# Exploring a minibinder interface on a DUF302 protein

The target is a DUF302 domain-containing protein from Actinomycetes, possibly just one domain of the full protein.

Target sequence: MAATDIDVTDYTAQRFVIPADAPFADLRQRYEEAVPPADLSAFVDLANRGGKWEDVLTLTDTEAPYGFLNYGAVVAQPVMGVAGDAAPCVTYLMGNHTIAQRMFHHNPLALAYAPLRTAIAADSDDGPARFSIEQPSKAFASFDNDRIAAVGVELDRKVATLLDHLRLPVPPELTA

Starting minibinder, 76 residues: EDWREKYRERFEELVEEFEEEMAEAEEEAGDDEEERRKIANRRYAVGMQKAQLRFSDTEIMMKAIVEQLRRFLASR

The site centres on the target's P37, A38 and D39 loop and the following helix, which presents hydrophobic L40 and V44 among polar S41, D45, N48 and R49. Another helix contributes R28, Q29, E32 and E33, and strand residues from N70 to V75 lie alongside. The binder faces this surface with helices 2 and 3 and the loop between them.

All structures and outcomes here are computational predictions, untested by experiment. Each trial modifies the parent sequence, meaning the best design so far, and is compared with it.

## Trial 1: R42->Q, Q52->L and F72->Y

On binder helix 2, R42 forms a salt bridge with target D45, while Q52 grazes target P37, A38, N70 and Y71. On helix 3, F72 rests against target S41 and D45. With all three replaced, predicted affinity falls sharply. The variant cannot be placed reliably on the target, and no single substitution can be blamed.

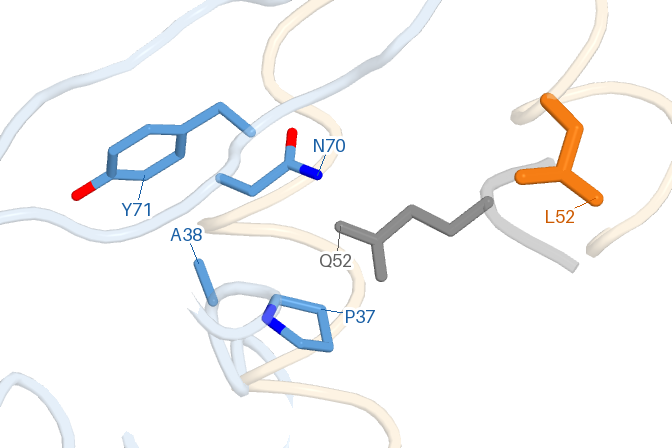
Q52->L laid onto the parent's pose near target P37, A38, N70 and Y71, with the old side chain gray, the new one orange and target residues blue. Each close-up shows one of several predicted models, with close polar atoms joined by dashes; the text goes by what most predictions agree on, which may be fewer bonds.

## Trial 2: R42->Y

Binder R42, the partner of target D45, now changes alone. Predicted binding is stronger, and Y42 enters the parent sequence. The tyrosine hydrogen bonds to D45 and lies across target V44, D45 and N48. A ring that covers the helix surface while keeping a polar contact probably outweighs the lost charge pair. Elsewhere, binder D57 loses its salt bridge to target R28, and binder I60 its contact with target E32.

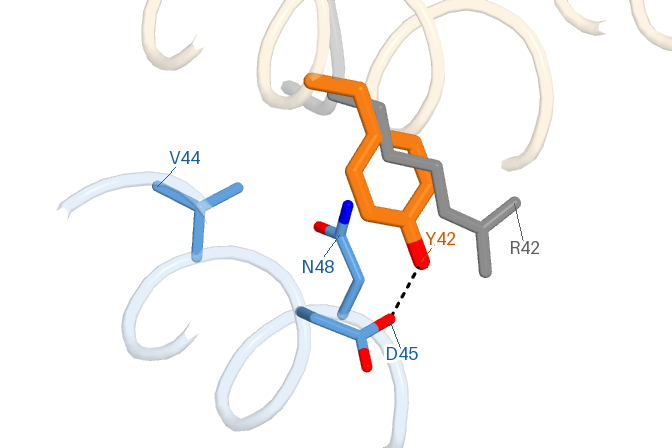
R42->Y beside target V44, D45 and N48.

## Trial 3: R71->K and F72->K

On binder helix 3, R71 pairs with target D39, and F72 covers target S41 and D45. With lysine at both positions, predicted affinity falls. K71 finds no stable partner and K72 only brushes S41 and D45, although the bridge from binder D57 to target R28 returns. Positive charge alone seems insufficient for this acidic surface, but the two effects cannot be separated.

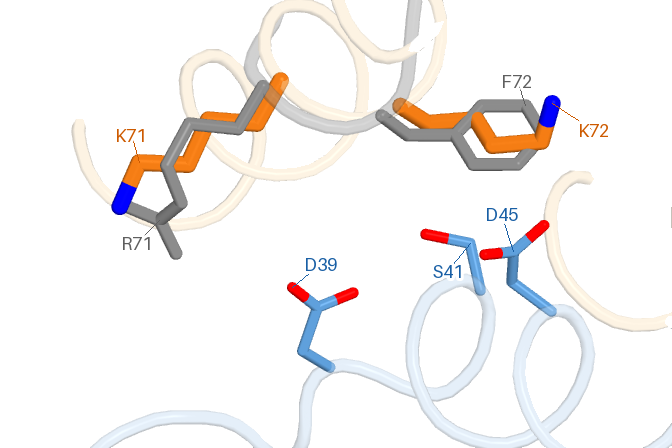
R71->K and F72->K with target D39, S41 and D45.

## Trial 4: N41->I

N41, on binder helix 2, hydrogen bonds to target N48. Isoleucine here makes predicted binding weaker. It reaches target V44, but its side chain cannot hydrogen bond, so the hydrophobic contact apparently does not repay the polar one it replaces.

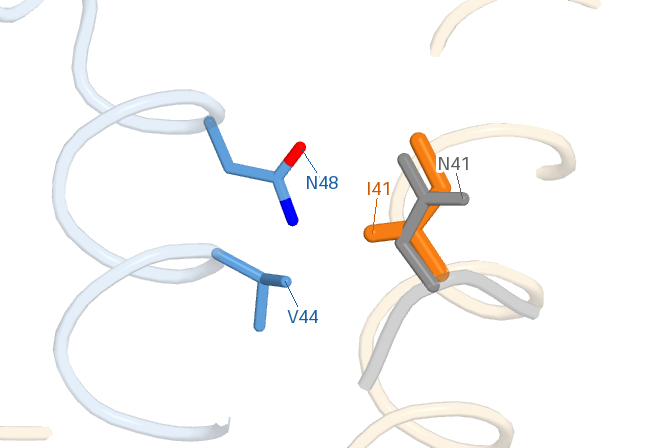
N41->I near target V44 and N48.

## Trial 5: Q68->E

Q68, on binder helix 3, hydrogen bonds to the backbone of target P37 and leans on target D39. Predicted affinity falls steeply with glutamate, and no dependable pose emerges. Chemistry suggests why: glutamate has nearly the same shape, but cannot donate a hydrogen bond to a backbone carbonyl, and it would put negative charge beside D39.

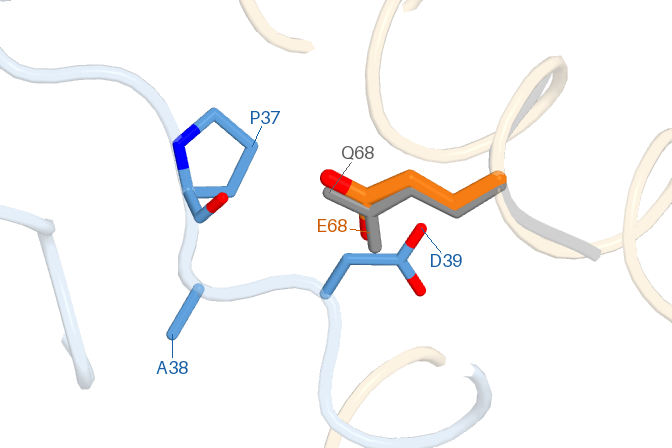
Q68->E with target P37, A38 and D39.

## Trial 6: L53->F and A64->M

L53, on binder helix 2, has no persistent target contact, while A64 on helix 3 sits against target P37. Predicted affinity rises, and both substitutions are carried forward. M64 spans target P36 and P37, whereas F53 still has no partner.

Binder Q49 gains a hydrogen bond to target D39, binder D57 again pairs with target R28, and the backbone of binder S75 bonds to target R49. Binder K38 loses its bond to the backbone of target N48. The benefit could come from wider proline coverage or from a small resettling of the binder, and neither substitution is isolated.

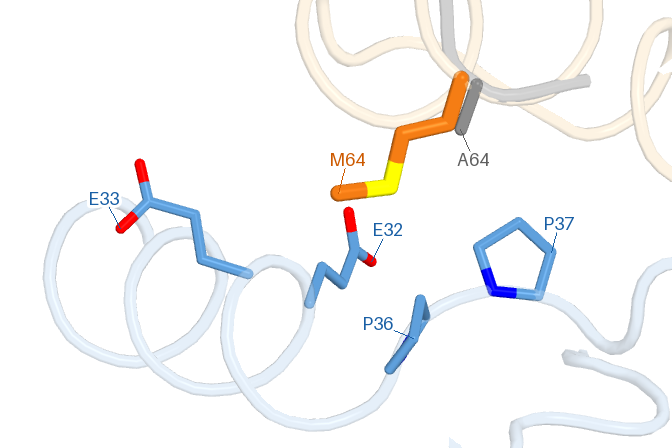
A64->M near target E32, E33, P36 and P37.

## Trial 7: E21->M and F55->Q

E21, on binder helix 1, is out of contact, and F55 on helix 2 skims target A73 and V75. Predicted binding is essentially unchanged, so the parent sequence stays. M21 remains off the interface, and Q55 only grazes target R28, A73, V74 and V75. Binder R76 gains a salt bridge to target D45 but approaches the positive target R49, effects that may cancel.

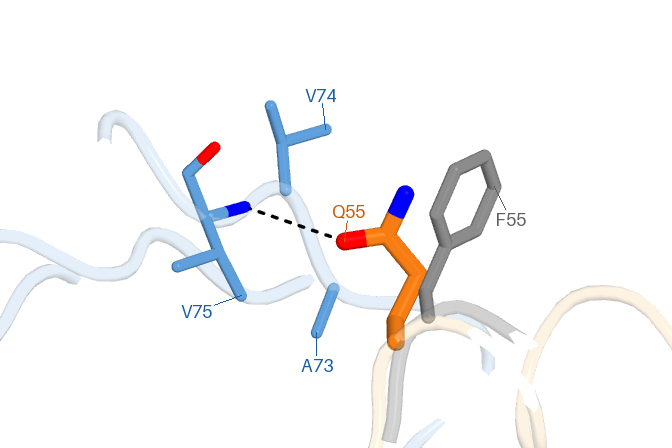
F55->Q beside target A73, V74 and V75.

## Trial 8: Y42->R

Binder Y42 hydrogen bonds to target D45 and lies against D45 and N48. When it reverts to arginine, predicted binding is much weaker. The salt bridge to D45 returns, but hydrogen bonds from binder K38, Q49 and S75 to target N48, D39 and R49, respectively, disappear. Together with trial 2, this suggests that tyrosine helps seat the wider interface.

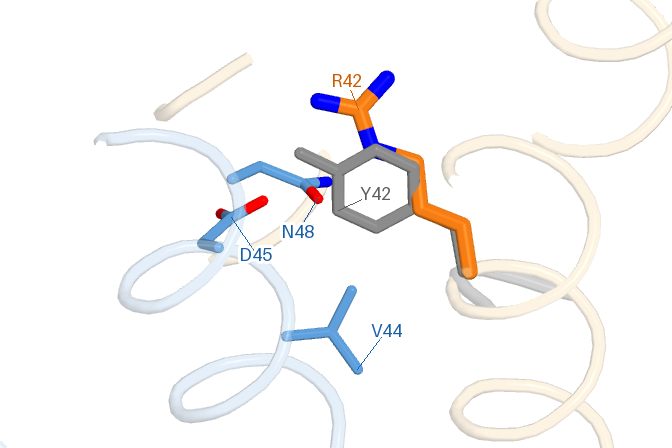
Y42->R with target V44, D45 and N48.

## Trial 9: K38->T

K38, on binder helix 2, touches target N48 and hydrogen bonds to it through its own backbone. Threonine brings a large fall in predicted affinity. Both interactions survive, so the contacts do not explain the result. One possibility is that β-branched threonine suits the helix poorly.

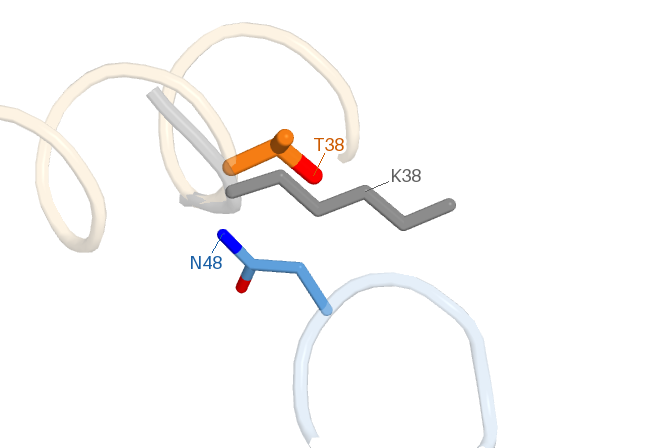
K38->T next to target N48.

## Trial 10: M48->G and F72->Y

M48, on binder helix 2, rests on target L40, and binder F72 meets target S41 and D45. Predicted affinity falls for this pair. Y72 keeps the ring's contacts, while G48 hardly reaches L40. Lost hydrophobic packing and a more flexible helix make glycine the likelier cause, though a cost from tyrosine cannot be excluded.

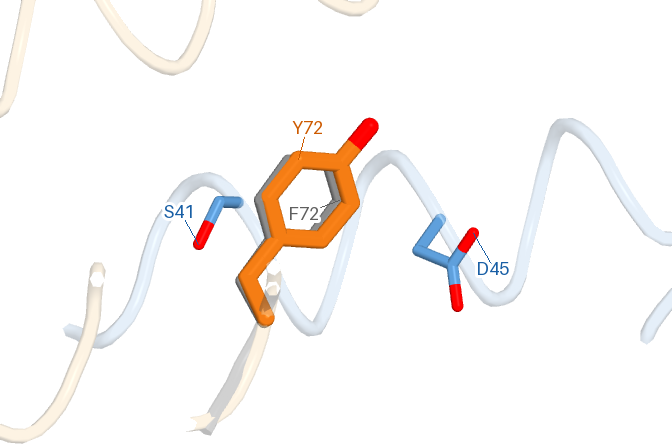
F72->Y against target S41 and D45.

## Trial 11: R36->L, F55->M and R76->L

R36, on binder helix 2, has no regular target partner. Binder F55 lightly touches target A73 and V75, and the binder's terminal R76 brushes target D45 and R49. Predicted affinity holds about level, and none of the substitutions is kept.

Neither leucine engages the target, but M55 settles against target V74, and binder Q52 bonds to target N70. These gains may be offset by the loss of polar links from binder Q49 and R71 to target D39, and from binder D57 to target R28.

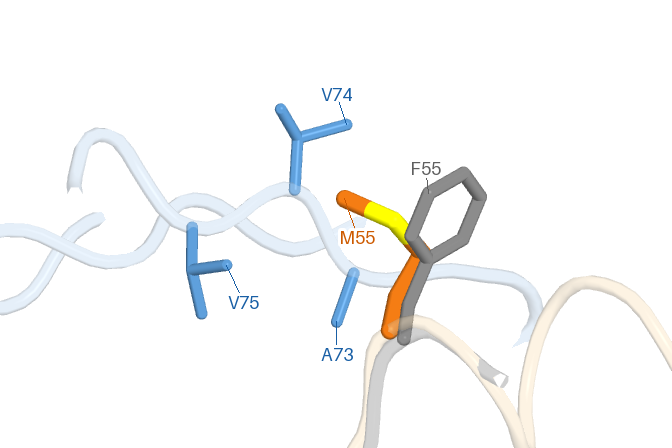
F55->M near target A73, V74 and V75.

## Trial 12: F11->L, F55->Q and M64->A

F11, on binder helix 1, lies off the interface. Binder F55 skims target A73 and V75, and binder M64 covers target P36 and P37. Predicted binding is stronger, and all three substitutions pass into the parent sequence.

The local contacts offer little explanation: L11 has no target partner, Q55 remains marginal and A64 touches only P37. Elsewhere, binder K38 regains its bond to the backbone of target N48, and binder I60 again meets target E32, suggesting a subtle repositioning. F55->Q was part of a neutral pair in trial 7, and no one substitution can be credited here. Methionine at 64 does appear dispensable.

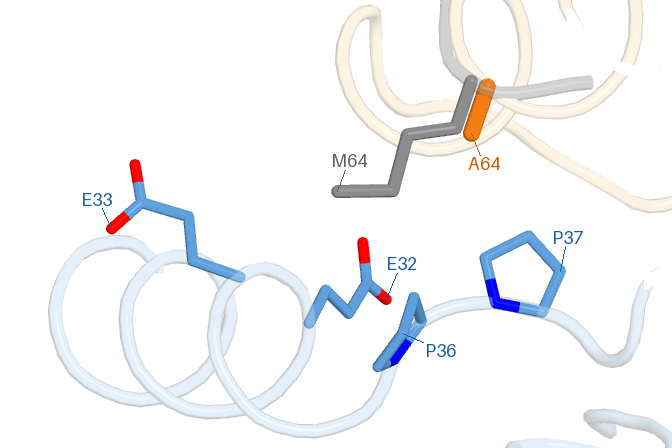
M64->A with target E32, E33, P36 and P37.

## Trial 13: A64->F

Binder A64 sits directly against target P37. With phenylalanine there, predicted affinity falls sharply, leaving no trustworthy pose. Since both alanine and flexible methionine are accommodated, the likely problem is a broad, rigid ring that cannot bend away from the target loop.

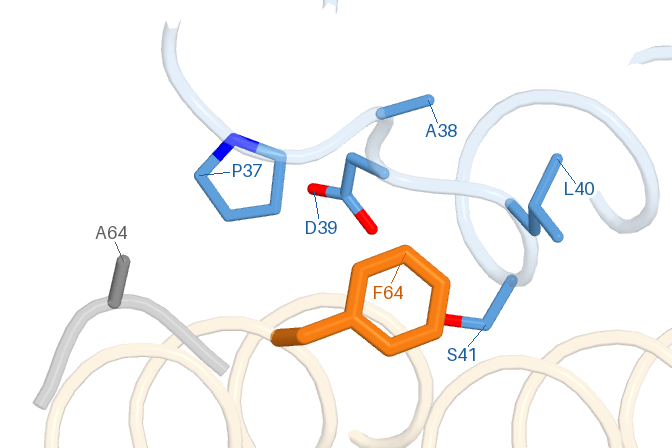
A64->F laid onto the parent's pose near target P37, A38, D39, L40 and S41.

## Trial 14: Q49->A and Q68->F

Q49, on binder helix 2, hydrogen bonds to target D39 and S41. Binder Q68 bonds to the backbone of target P37 and touches D39. Replacing both makes predicted binding far weaker. A49 loses contact, while F68 lies along target P37, A38 and D39, and binder R71 gains a salt bridge to target E63. These contacts apparently cannot replace the glutamines' hydrogen bonds, although each substitution's share is unknown.

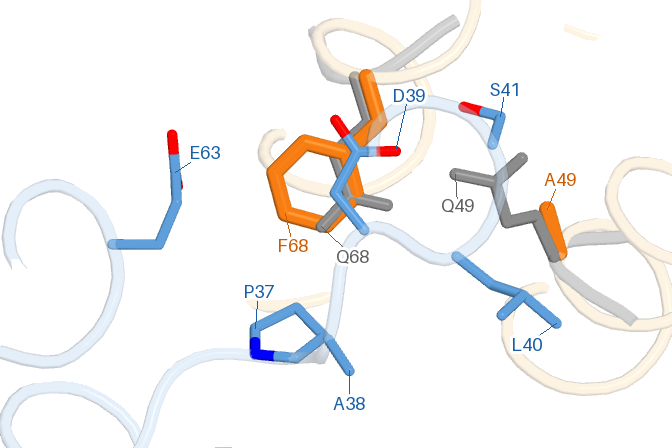
Q49->A and Q68->F with target P37, A38, D39, L40, S41 and E63.

## Trial 15: D31->G

D31 lies in the loop between binder helices 1 and 2, without a target partner. Predicted affinity is about the same with glycine, and the parent sequence is retained. G31 is also out of contact, consistent with a loop position that contributes little to recognition.

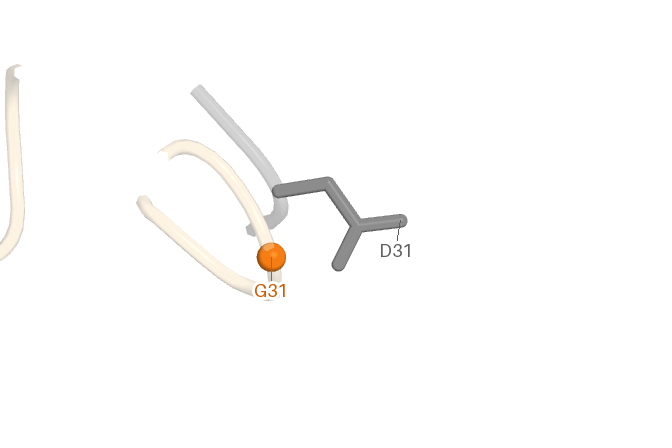
D31->G, with no target residue near enough to draw.

## Trial 16: E12->R and R37->Q

Neither E12 on binder helix 1 nor R37 on helix 2 makes lasting contact with the target. Predicted binding shows no appreciable change, and the substitutions are not kept. Both new side chains stay off the interface. Binder K38 loses its bond to the backbone of target N48, and binder I60 its contact with target E32, which cautions against using those interactions alone to explain trial 12.

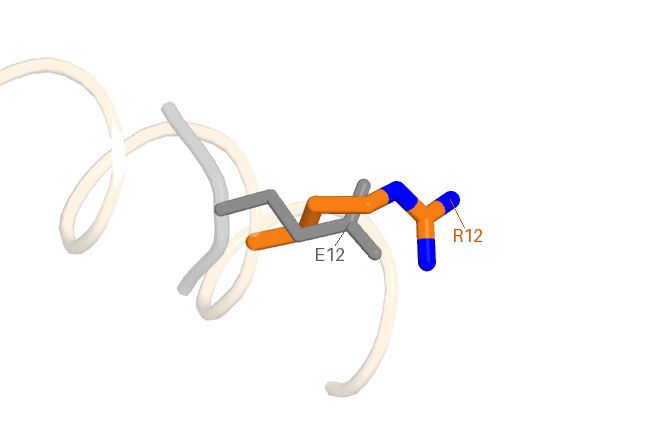
E12->R, with no target residue within drawing range.

## The resulting design and what the target favors

The best design comes from trial 12 and differs from the start by F11->L, R42->Y, L53->F and F55->Q. Its predicted binding is much stronger than the starting design's, and its interface is modelled with confidence.

Final sequence: EDWREKYRERLEELVEEFEEEMAEAEEEAGDDEEERRKIANYRYAVGMQKAQFRQSDTEIMMKAIVEQLRRFLASR

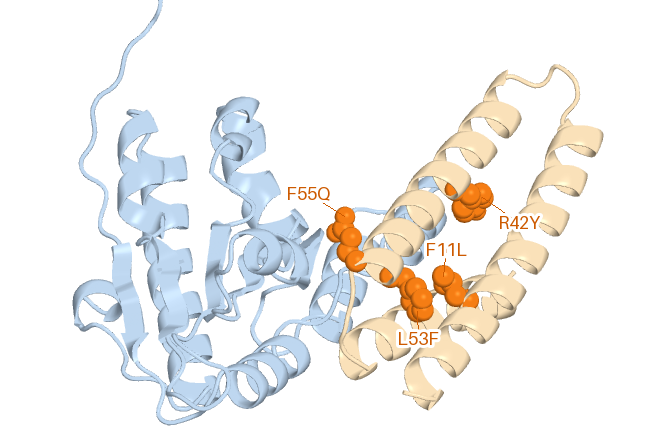
The final complex, with the target pale blue, the binder pale orange and side chains that differ from the start as orange spheres.

Along the target's L40 to N48 helix, the predictions favor packing combined with hydrogen bonds. Tyrosine at binder position 42 has the clearest support, with lysine at 38 and asparagine at 41 engaging target N48. Small A45, hydrophobic M48 and aromatic F72 complete this binder face, though none is tested alone.

At the target's P37 to D39 loop, they favor neutral hydrogen bond donors at binder positions 49 and 68, and a small or flexible side chain at 64. Binder R71 pairs with target D39. Binder D57, T58, I60, M61 and I65 extend the interface from target R28 to P37, but are never varied.

The predictions argue against arginine at binder position 42, threonine at 38, isoleucine at 41, a rigid ring at 64 and an acid at 68. More broadly, they disfavor giving up a well-placed hydrogen bond for hydrophobic bulk, or an aromatic contact for positive charge, even on this acidic surface.